Engineer: The target is a DUF4286 family protein from a Chloroflexota bacterium: MATKKGNGLLMVYSDVAAEDDEEYNRWYNEEHIPERLSIPGVLNAARYEAVQGGPRYLACYELESAETWYSAAWQKWLDEPTEWSKRMSPSVIGTAYIRNLYTRIYPDILSEEIRTIRNVTRSSCGPDVSTRRDRRKI

The starting nanobody, numbered sequentially along its chain, is: QVQLVETGGGLVQPGGSLKLSCAASGSTSSLDAMGWYRQAPGKQRELVATMLSSGSIVSEDSVKGRFTISRDNAKNTVYLQMNSLKPEDTAVYYCNAQAFRGGFKRYWGQGTQVTVSS

Backbone model:
């Protein structure tokens, strides 16, 4: 779980031909995921293989917001891909490729903050409040 | 294939306004986003504003309240209304379109120059 909560989610589903599978996974794990994690606003990334359904692979990126995709840093990688990425990107080599960008609708950041404040208030109203109360007032 | 043509750039005094247009032609039914990026001399190209097919707008904080993106779906055209222009808005403005289905693709226009100087 990321240490900083985000409001955006990018999901990239893919299939590749059997002869490309080994190199595709090496490219993704060794180069591409680290590249994406280097972009400001990418909070976490992980890859998954389907146990049911498809496409076979999913790359899941937790983002500060959907705006992270449109940032200059991300778009620069799209403008200037490595030679390996030019050959291995799922948009080039994929036999299936789905890319979905989402914004979180529940819980939202404000609702989570409100619930946290309420929980602290309820927890802090008893005799224990003086020993554990956060100095910040709501 | 998608072609993008920008118009509307020019020279304007600080505080002035311009409206940019970007007309898309070709296989436009697959586009998921259309918008604007800009590049000032010696700087990286940066997002200005983009409109997603859902109607959602993503824009850079420095232009919020001053620039408004809009779309005419019948004409496959996006507009950027730029108000309260400042010298730091001087750049080449590029139309950008993105298609996510059937493989990710990005399309760029040739750019239109916007110059803000007194």
């Amino acid at each position: 779980m990321a240490t900083k909560k985000g409001n955006g989610l990018l999901m990239v589903y893919s299939d590749v031909a059997a002869e490309d599978d080994e190199e595709y996974n090496r490219w993704y794990n060794e180069e591409h995921i680290p590249e994406r994690l280097s972009i400001p606003g990418v909070l976490n990334a992980a890859r998954y293989e389907a146990v049911q359904g498809g496409p076979r692979y999913l790359a899941c990126y937790e983002l500060e917001s959907a705006e992270t995709w449109y940032s200059a840093a991300w778009q620069k990688w799209l403008d200037e891909p490595t030679e390996w990425s030019k050959r291995m990107s799922p948009s080039v080599i994929g036999t299936a490729y789905i890319r979905n960008l989402y914004t979180r609708i529940y819980p939202d950041i404000l609702s989570e903050e409100i619930r946290t404040i309420r929980n602290v208030t309820r927890s802090s109203c008893g005799p224990d409040v003086s020993t554990r109360r956060d100095r910040r007032k709501i | 294939q998608v072609q993008l043509v920008e118009t509307g750039g020019g020279l304007v005094q600080p505080g002035g306004s311009l409206k940019l247009s970007c007309a898309a032609s070709g296989s436009t039914s697959s586009l998921d986003a259309m918008g604007w990026y800009r590049q000032a001399p010696g700087k990286q190209r940066e997002l200005v504003a983009t409109m997603l097919s859902s109607g959602s707008i993503v824009s850079e904080d420095s232009v919020k309240g001053r620039f408004t993106i809009s779309r005419d779906n019948a004409k496959n055209t996006v507009y950027l209304q730029m108000n309260s222009l400042k010298p730091e808005d001087t750049a080449v403005y590029y139309c950008n379109a993105q298609a996510f289905r059937g493989g990710f693709k990005r399309y760029w226009g040739q750019g239109t120059q916007v110059t803000v100087s007194s």

Where does it sit?

Analyst: Against the target's helical stretch from Ala66 to Asp79 and a strand carrying Tyr97 and Arg99. The binder's framework and CDR2 surround target Tyr70, while CDR3 reaches Trp69, Leu78 and the strand. All structures and binding effects here are computed estimates, untested by experiment.

Engineer: Before I order binder replacements valine 58 to histidine and phenylalanine 104 to tryptophan, do they hurt binding?

Analyst: Yes, predicted binding suffers. Val58 in CDR2 rests on target Glu67, and Phe104 in CDR3 on target Trp69, Leu78 and Tyr97. The variant has no reliable pose, so crowding by the larger rings is only a guess.

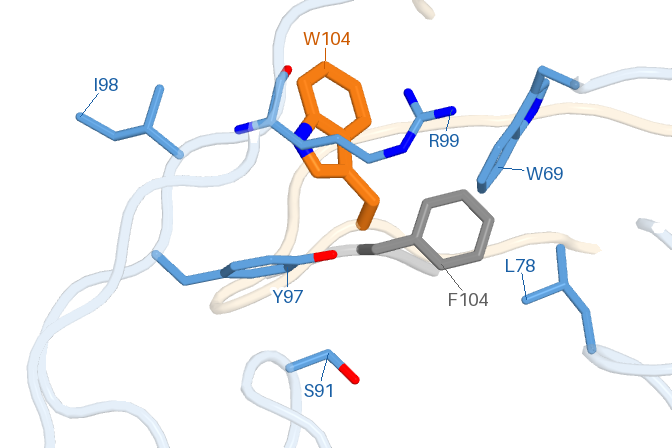
Phenylalanine 104 to tryptophan, overlaid on the earlier pose near target Trp69, Leu78 and Tyr97, with the old side chain gray, the new orange and target residues blue. The close-ups each come from a single predicted structure, whose polar contacts are dashed; the discussion ignores those that don't recur across predictions.

Engineer: Is the variant with glycine 102 to arginine and phenylalanine 104 to leucine a poorer binder than the running best?

Analyst: No, it is predicted to be far better, and both carry forward. Arg102 meets target Ile98, where glycine had no steady contact, and Leu104 keeps target Trp69 and Leu78. Binder residues 100 and 101 gain backbone hydrogen bonds to target Arg99, suggesting CDR3 settles along the strand.

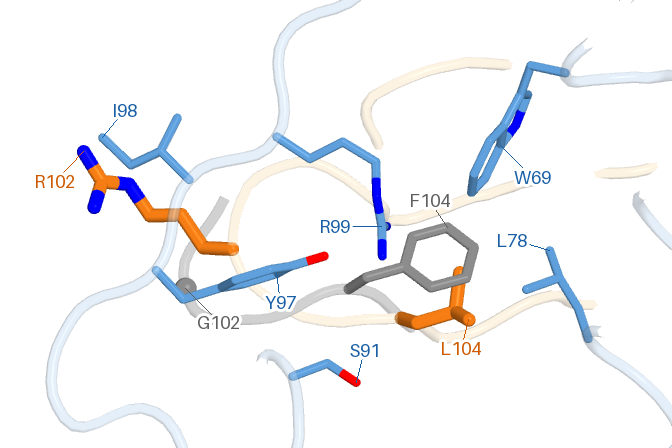
Glycine 102 to arginine and phenylalanine 104 to leucine near target Trp69, Leu78 and Ile98.

Engineer: Should I expect glycine 103 to glutamate to boost binding?

Analyst: No, expect little change, so glycine stays. Its backbone hydrogen bond to target Arg99 disappears, and glutamate only grazes target Tyr97 and Arg99.

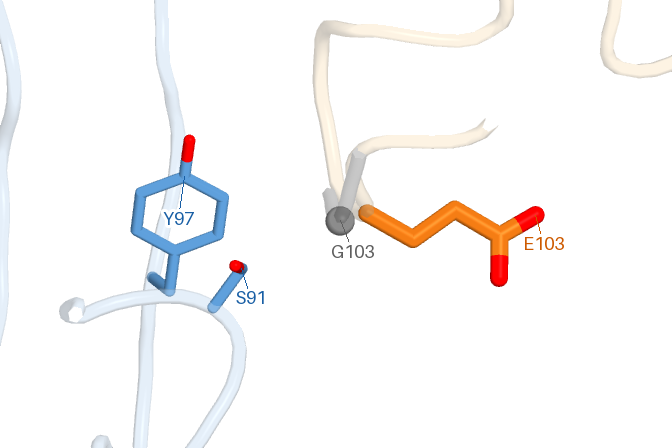
Glycine 103 to glutamate near target Ser91 and Tyr97.

Engineer: True or false: leucine 104 to glutamine with arginine 106 to tryptophan would favor binding.

Analyst: False; the prediction strongly disfavors it, with no dependable pose. Binder Arg106 hydrogen-bonds to target Gln75 and forms a salt bridge with Asp79. Tryptophan cannot supply that charge, though the glutamine may also contribute.

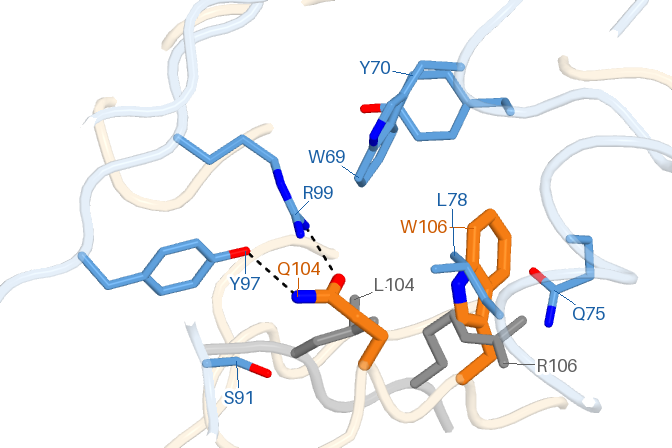
Leucine 104 to glutamine and arginine 106 to tryptophan near target Trp69, Gln75 and Leu78.

Engineer: Quick sanity check on valine 58 to glycine with glycine 103 to glutamate: gain, loss, or wash?

Analyst: A predicted gain, and the new running best. Gly58 gives up valine's packing on target Ala66, Glu67 and Tyr70, but binder Leu47 gains Glu67 and Ala33 gains Tyr70. The Glu103 backbone bonds to target Tyr97. Since glutamate alone is neutral, Gly58 seems important, perhaps letting its neighbors settle closer.

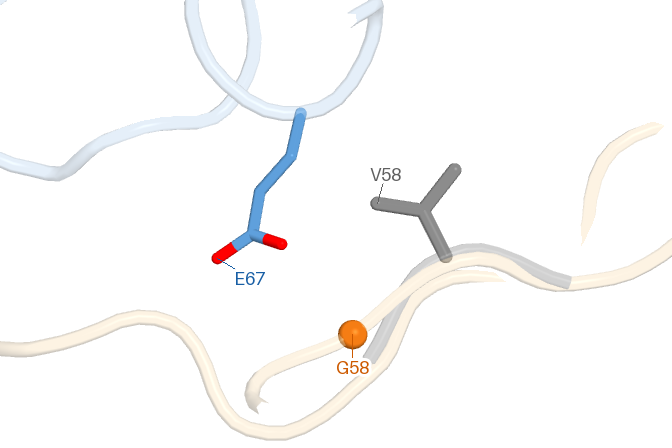
Valine 58 to glycine near target Glu67, with the old binder overlaid on the new pose.

Engineer: Before I order isoleucine 57 to valine with leucine 104 to phenylalanine, does that hurt binding?

Analyst: Yes, severely, by prediction. Ile57 in CDR2 lies against target Glu67 and Tyr70, and Leu104 against target Trp69, Leu78 and Arg99. No trustworthy pose emerges to show whether the shorter chain or the restored ring is responsible.

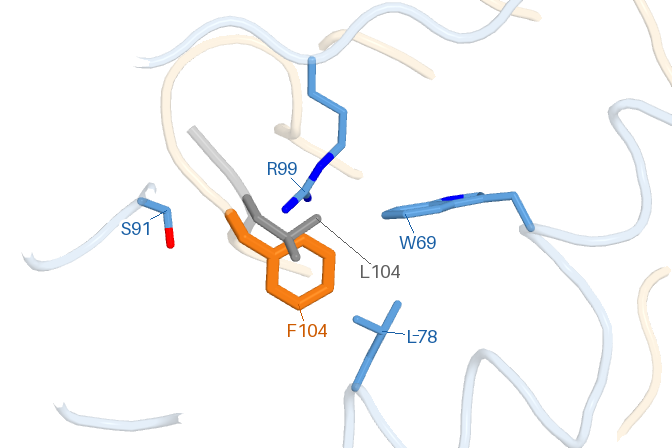
Leucine 104 to phenylalanine near target Trp69, Leu78 and Arg99.

Engineer: Is the variant with glutamine 98 to histidine and arginine 101 to phenylalanine a poorer binder?

Analyst: Yes, far poorer in the model, and its pose is uncertain. Binder Gln98 hydrogen-bonds to target Trp69 and Gln75, and binder Arg101 to target Asn100. The rings probably cannot reproduce those bonds.

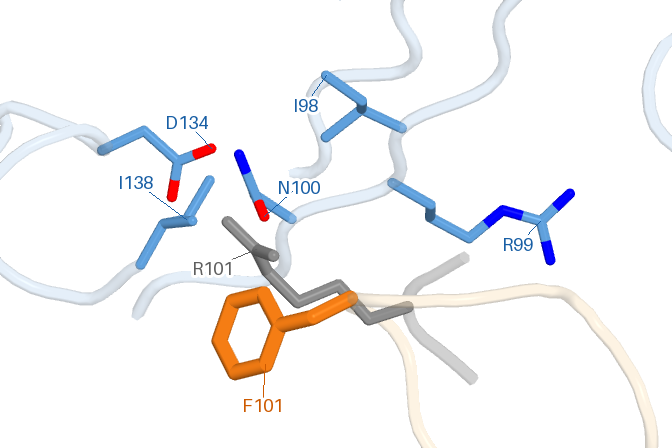
Arginine 101 to phenylalanine near target Ile98, Arg99 and Asn100.

Engineer: Should I expect glycine 58 to threonine with arginine 101 to lysine to boost binding?

Analyst: No, expect a steep decline. Thr58 presses on target Glu67, while binder Ile57 loses target Tyr70. Lys101 keeps the backbone bond to target Arg99 but loses Ile98 and Asn100, hinting that positive charge cannot substitute for arginine's reach and hydrogen bonding.

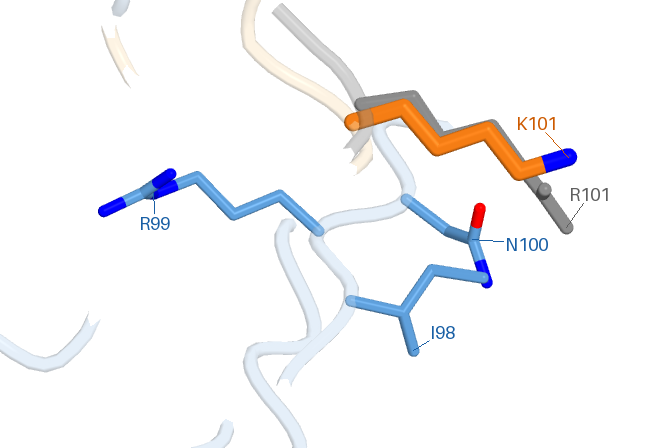
Arginine 101 to lysine near target Ile98, Arg99 and Asn100.

Engineer: True or false: leucine 52 to glycine with glycine 58 to serine would favor binding.

Analyst: False; it is predicted to disfavor binding. Ser58 gains a hydrogen bond to the backbone of target Tyr70, but framework Tyr37 loses its own, and Gly52 surrenders most of leucine's contact with that tyrosine. The new contacts apparently don't repay the losses.

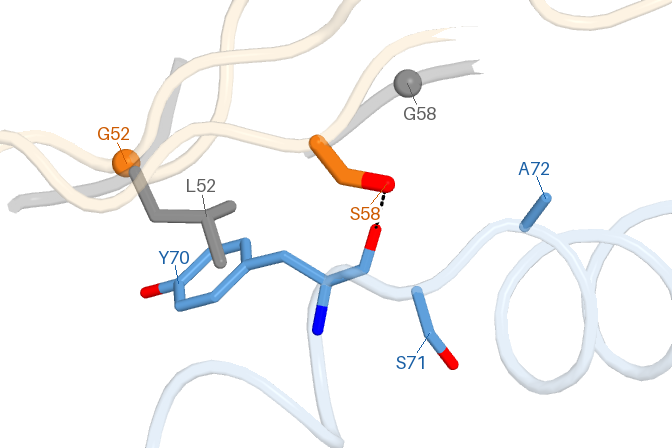
Leucine 52 to glycine and glycine 58 to serine near target Tyr70, with the old binder overlaid on the new pose.

Engineer: Quick check on glutamate 103 to aspartate with arginine 106 to asparagine: gain, loss, or wash?

Analyst: A predicted wash, so neither is kept. Asp103 loses the backbone bond to target Tyr97. Asn106 gives up the salt bridge and target Leu78, yet hydrogen-bonds to Gln75 and Asp79, so a neutral polar group may suffice.

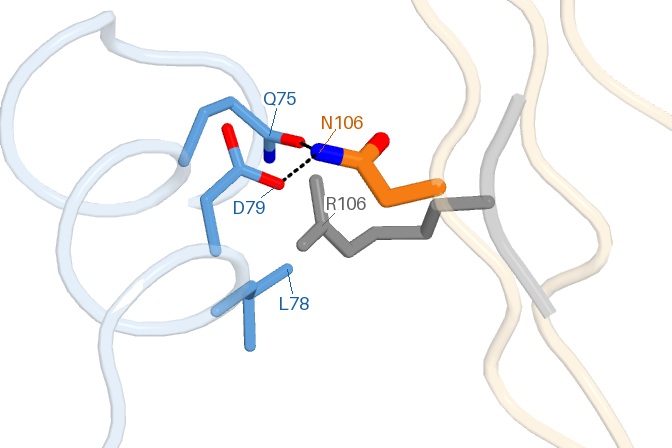
Arginine 106 to asparagine near target Gln75, Leu78 and Asp79.

Engineer: Before I order isoleucine 57 to leucine with serine 59 to arginine, does that hurt binding?

Analyst: No, it's essentially neutral in the model, and the running best stands. Leu57 loses target Tyr70 and only brushes Glu67, while Arg59 gains a backbone hydrogen bond to Glu67. These effects may cancel.

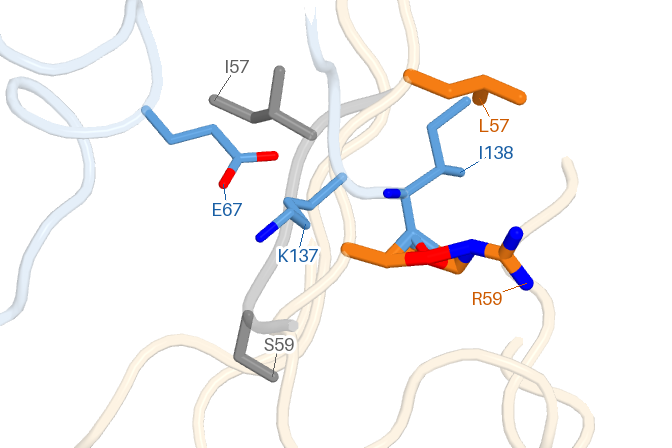
Isoleucine 57 to leucine and serine 59 to arginine near target Glu67, with the old binder overlaid on the new pose.

Engineer: Is the serine 59 to asparagine variant a poorer binder?

Analyst: No, it is predicted to be equivalent, and serine stays. Both merely skim target Glu67, so this side chain seems to matter little.

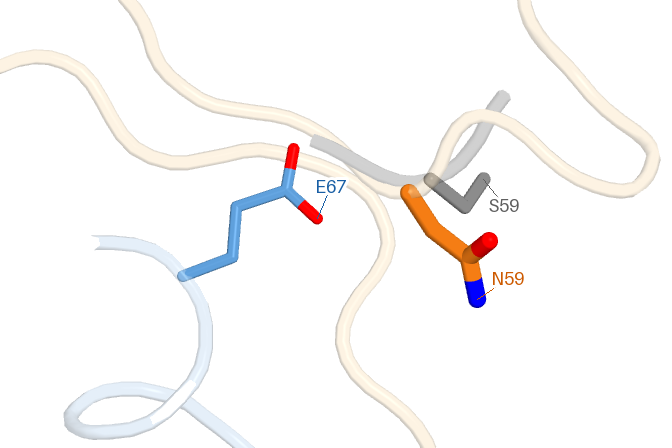
Serine 59 to asparagine near target Glu67.

Engineer: Should I expect threonine 50 to alanine with arginine 101 to leucine to boost binding?

Analyst: No, expect a large decline. Ala50 in CDR2 hardly reaches target Tyr70, which threonine rests against. Leu101, like lysine, keeps the backbone bond but loses target Ile98 and Asn100. Either loss could matter.

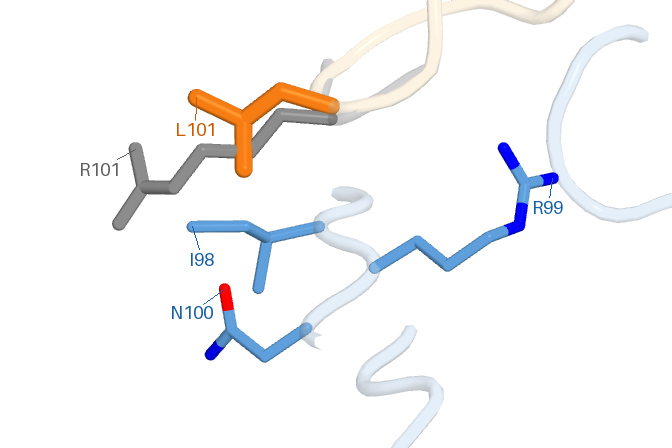
Arginine 101 to leucine near target Ile98, Arg99 and Asn100.

Engineer: True or false: threonine 50 to valine with leucine 104 to glutamate would favor binding.

Analyst: True, as predicted, and both join the running best. Val50 keeps target Tyr70 with a similarly shaped, less polar side chain. Glu104 trades hydrophobic packing for a hydrogen bond to target Tyr97 and a salt bridge with Arg99. Both changes plausibly suit their neighbors, but their shares can't be separated.

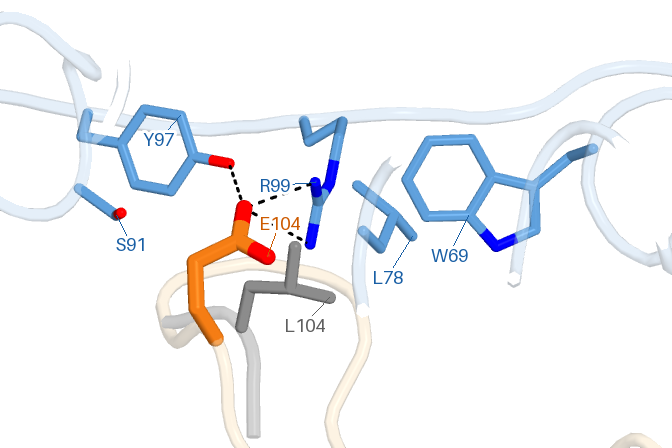
Leucine 104 to glutamate near target Trp69, Tyr97 and Arg99.

Engineer: Quick check on arginine 102 to leucine with arginine 106 to phenylalanine: gain, loss, or wash?

Analyst: A large predicted loss. Leu102 lets go of target Ile98. Phe106 lies against target Trp69, Tyr70, Gln75 and Leu78, but forfeits the bonds to Gln75 and Asp79. Extra packing seems a poor substitute for the polar bonds that asparagine preserves.

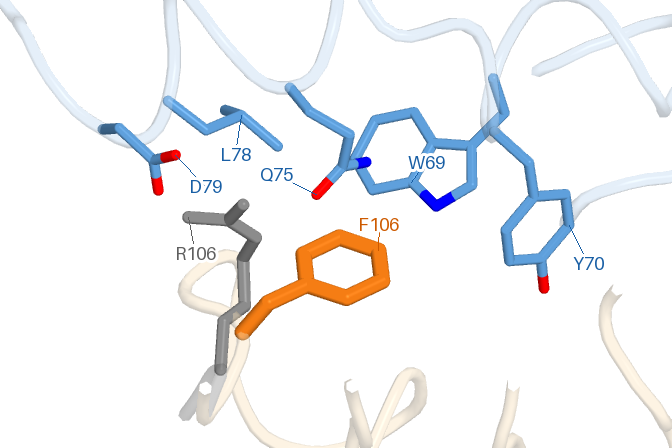
Arginine 106 to phenylalanine near target Gln75, Leu78 and Asp79.

Engineer: Before I order arginine 101 to glycine with glutamate 104 to glycine, does that hurt binding?

Analyst: Yes, predicted binding suffers badly. The side-chain links to target Tyr97, Ile98, Arg99 and Asn100 vanish, and binder Phe100 loses target Leu10. Two glycines may also loosen the loop.

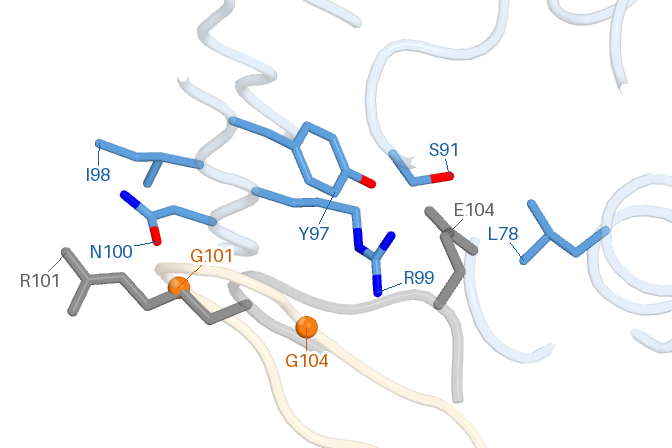
Arginine 101 and glutamate 104 to glycine near target Tyr97, Ile98, Arg99 and Asn100.

Engineer: Is the phenylalanine 100 to tryptophan variant a poorer binder?

Analyst: No, it is predicted to be better and becomes the running best. Trp100 keeps phenylalanine's contacts with target Leu10, Trp69, Arg99, Asn100 and Leu101. It adds a hydrogen bond to the Arg99 backbone through its ring nitrogen, which likely helps explain the gain.

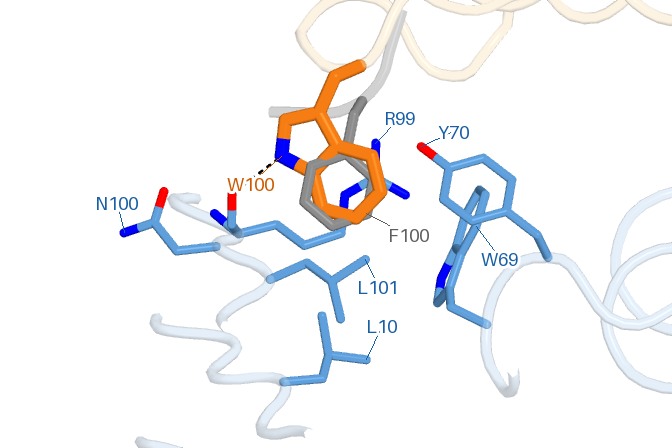
Phenylalanine 100 to tryptophan near target Leu10, Trp69, Arg99 and Leu101.

Engineer: Should I expect isoleucine 57 to serine to boost binding?

Analyst: No, expect a decline. Isoleucine covers target Ala66, Glu67 and Tyr70, whereas serine holds no steady contact. This position appears to need hydrophobic bulk.

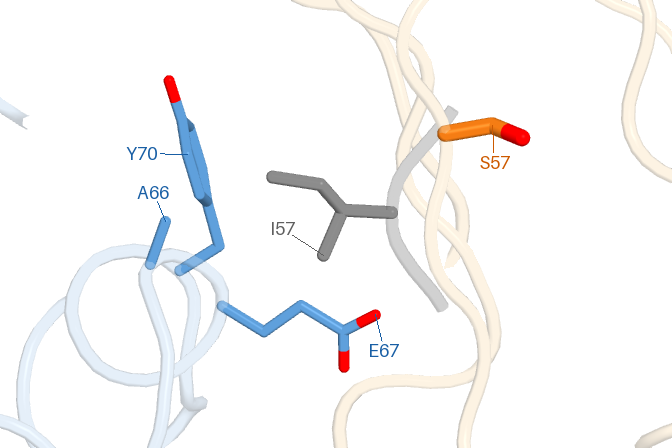
Isoleucine 57 to serine near target Ala66, Glu67 and Tyr70.

Engineer: Which design is best overall?

Analyst: The one with Val50, Gly58, Trp100, Arg102, Glu103 and Glu104. It has a confidently modeled interface and is predicted to bind far better than the start: QVQLVETGGGLVQPGGSLKLSCAASGSTSSLDAMGWYRQAPGKQRELVAVMLSSGSIGSEDSVKGRFTISRDNAKNTVYLQMNSLKPEDTAVYYCNAQAWRREEKRYWGQGTQVTVSS

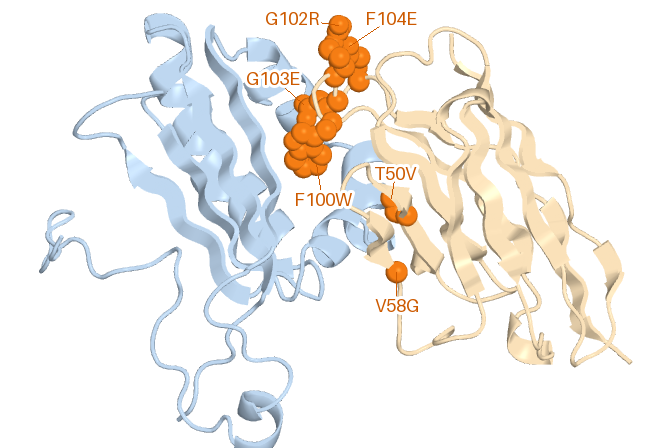
The final complex, with the target pale blue, the binder pale orange and changed side chains as orange spheres.

Engineer: What does this target want from a binder?

Analyst: The predictions favor hydrophobic side chains around target Tyr70, from binder Leu47, Val50, Leu52 and Ile57, with Tyr37 bonding to its backbone and glycine at 58. Along the target strand, they favor tryptophan at binder position 100, arginine at 101 and an acid near target Arg99. In the final model Glu103 makes that salt bridge, and the contacts no longer explain a role for Arg102 or Glu104. Binder Gln98 and a polar residue at 106 serve target Gln75, with 106 also reaching Asp79.

The predictions argue against serine at 57. With less certainty, because those replacements come in pairs, they also disfavor trimming 50 or 52, replacing Arg101, and placing aromatic rings at 98, 104 or 106.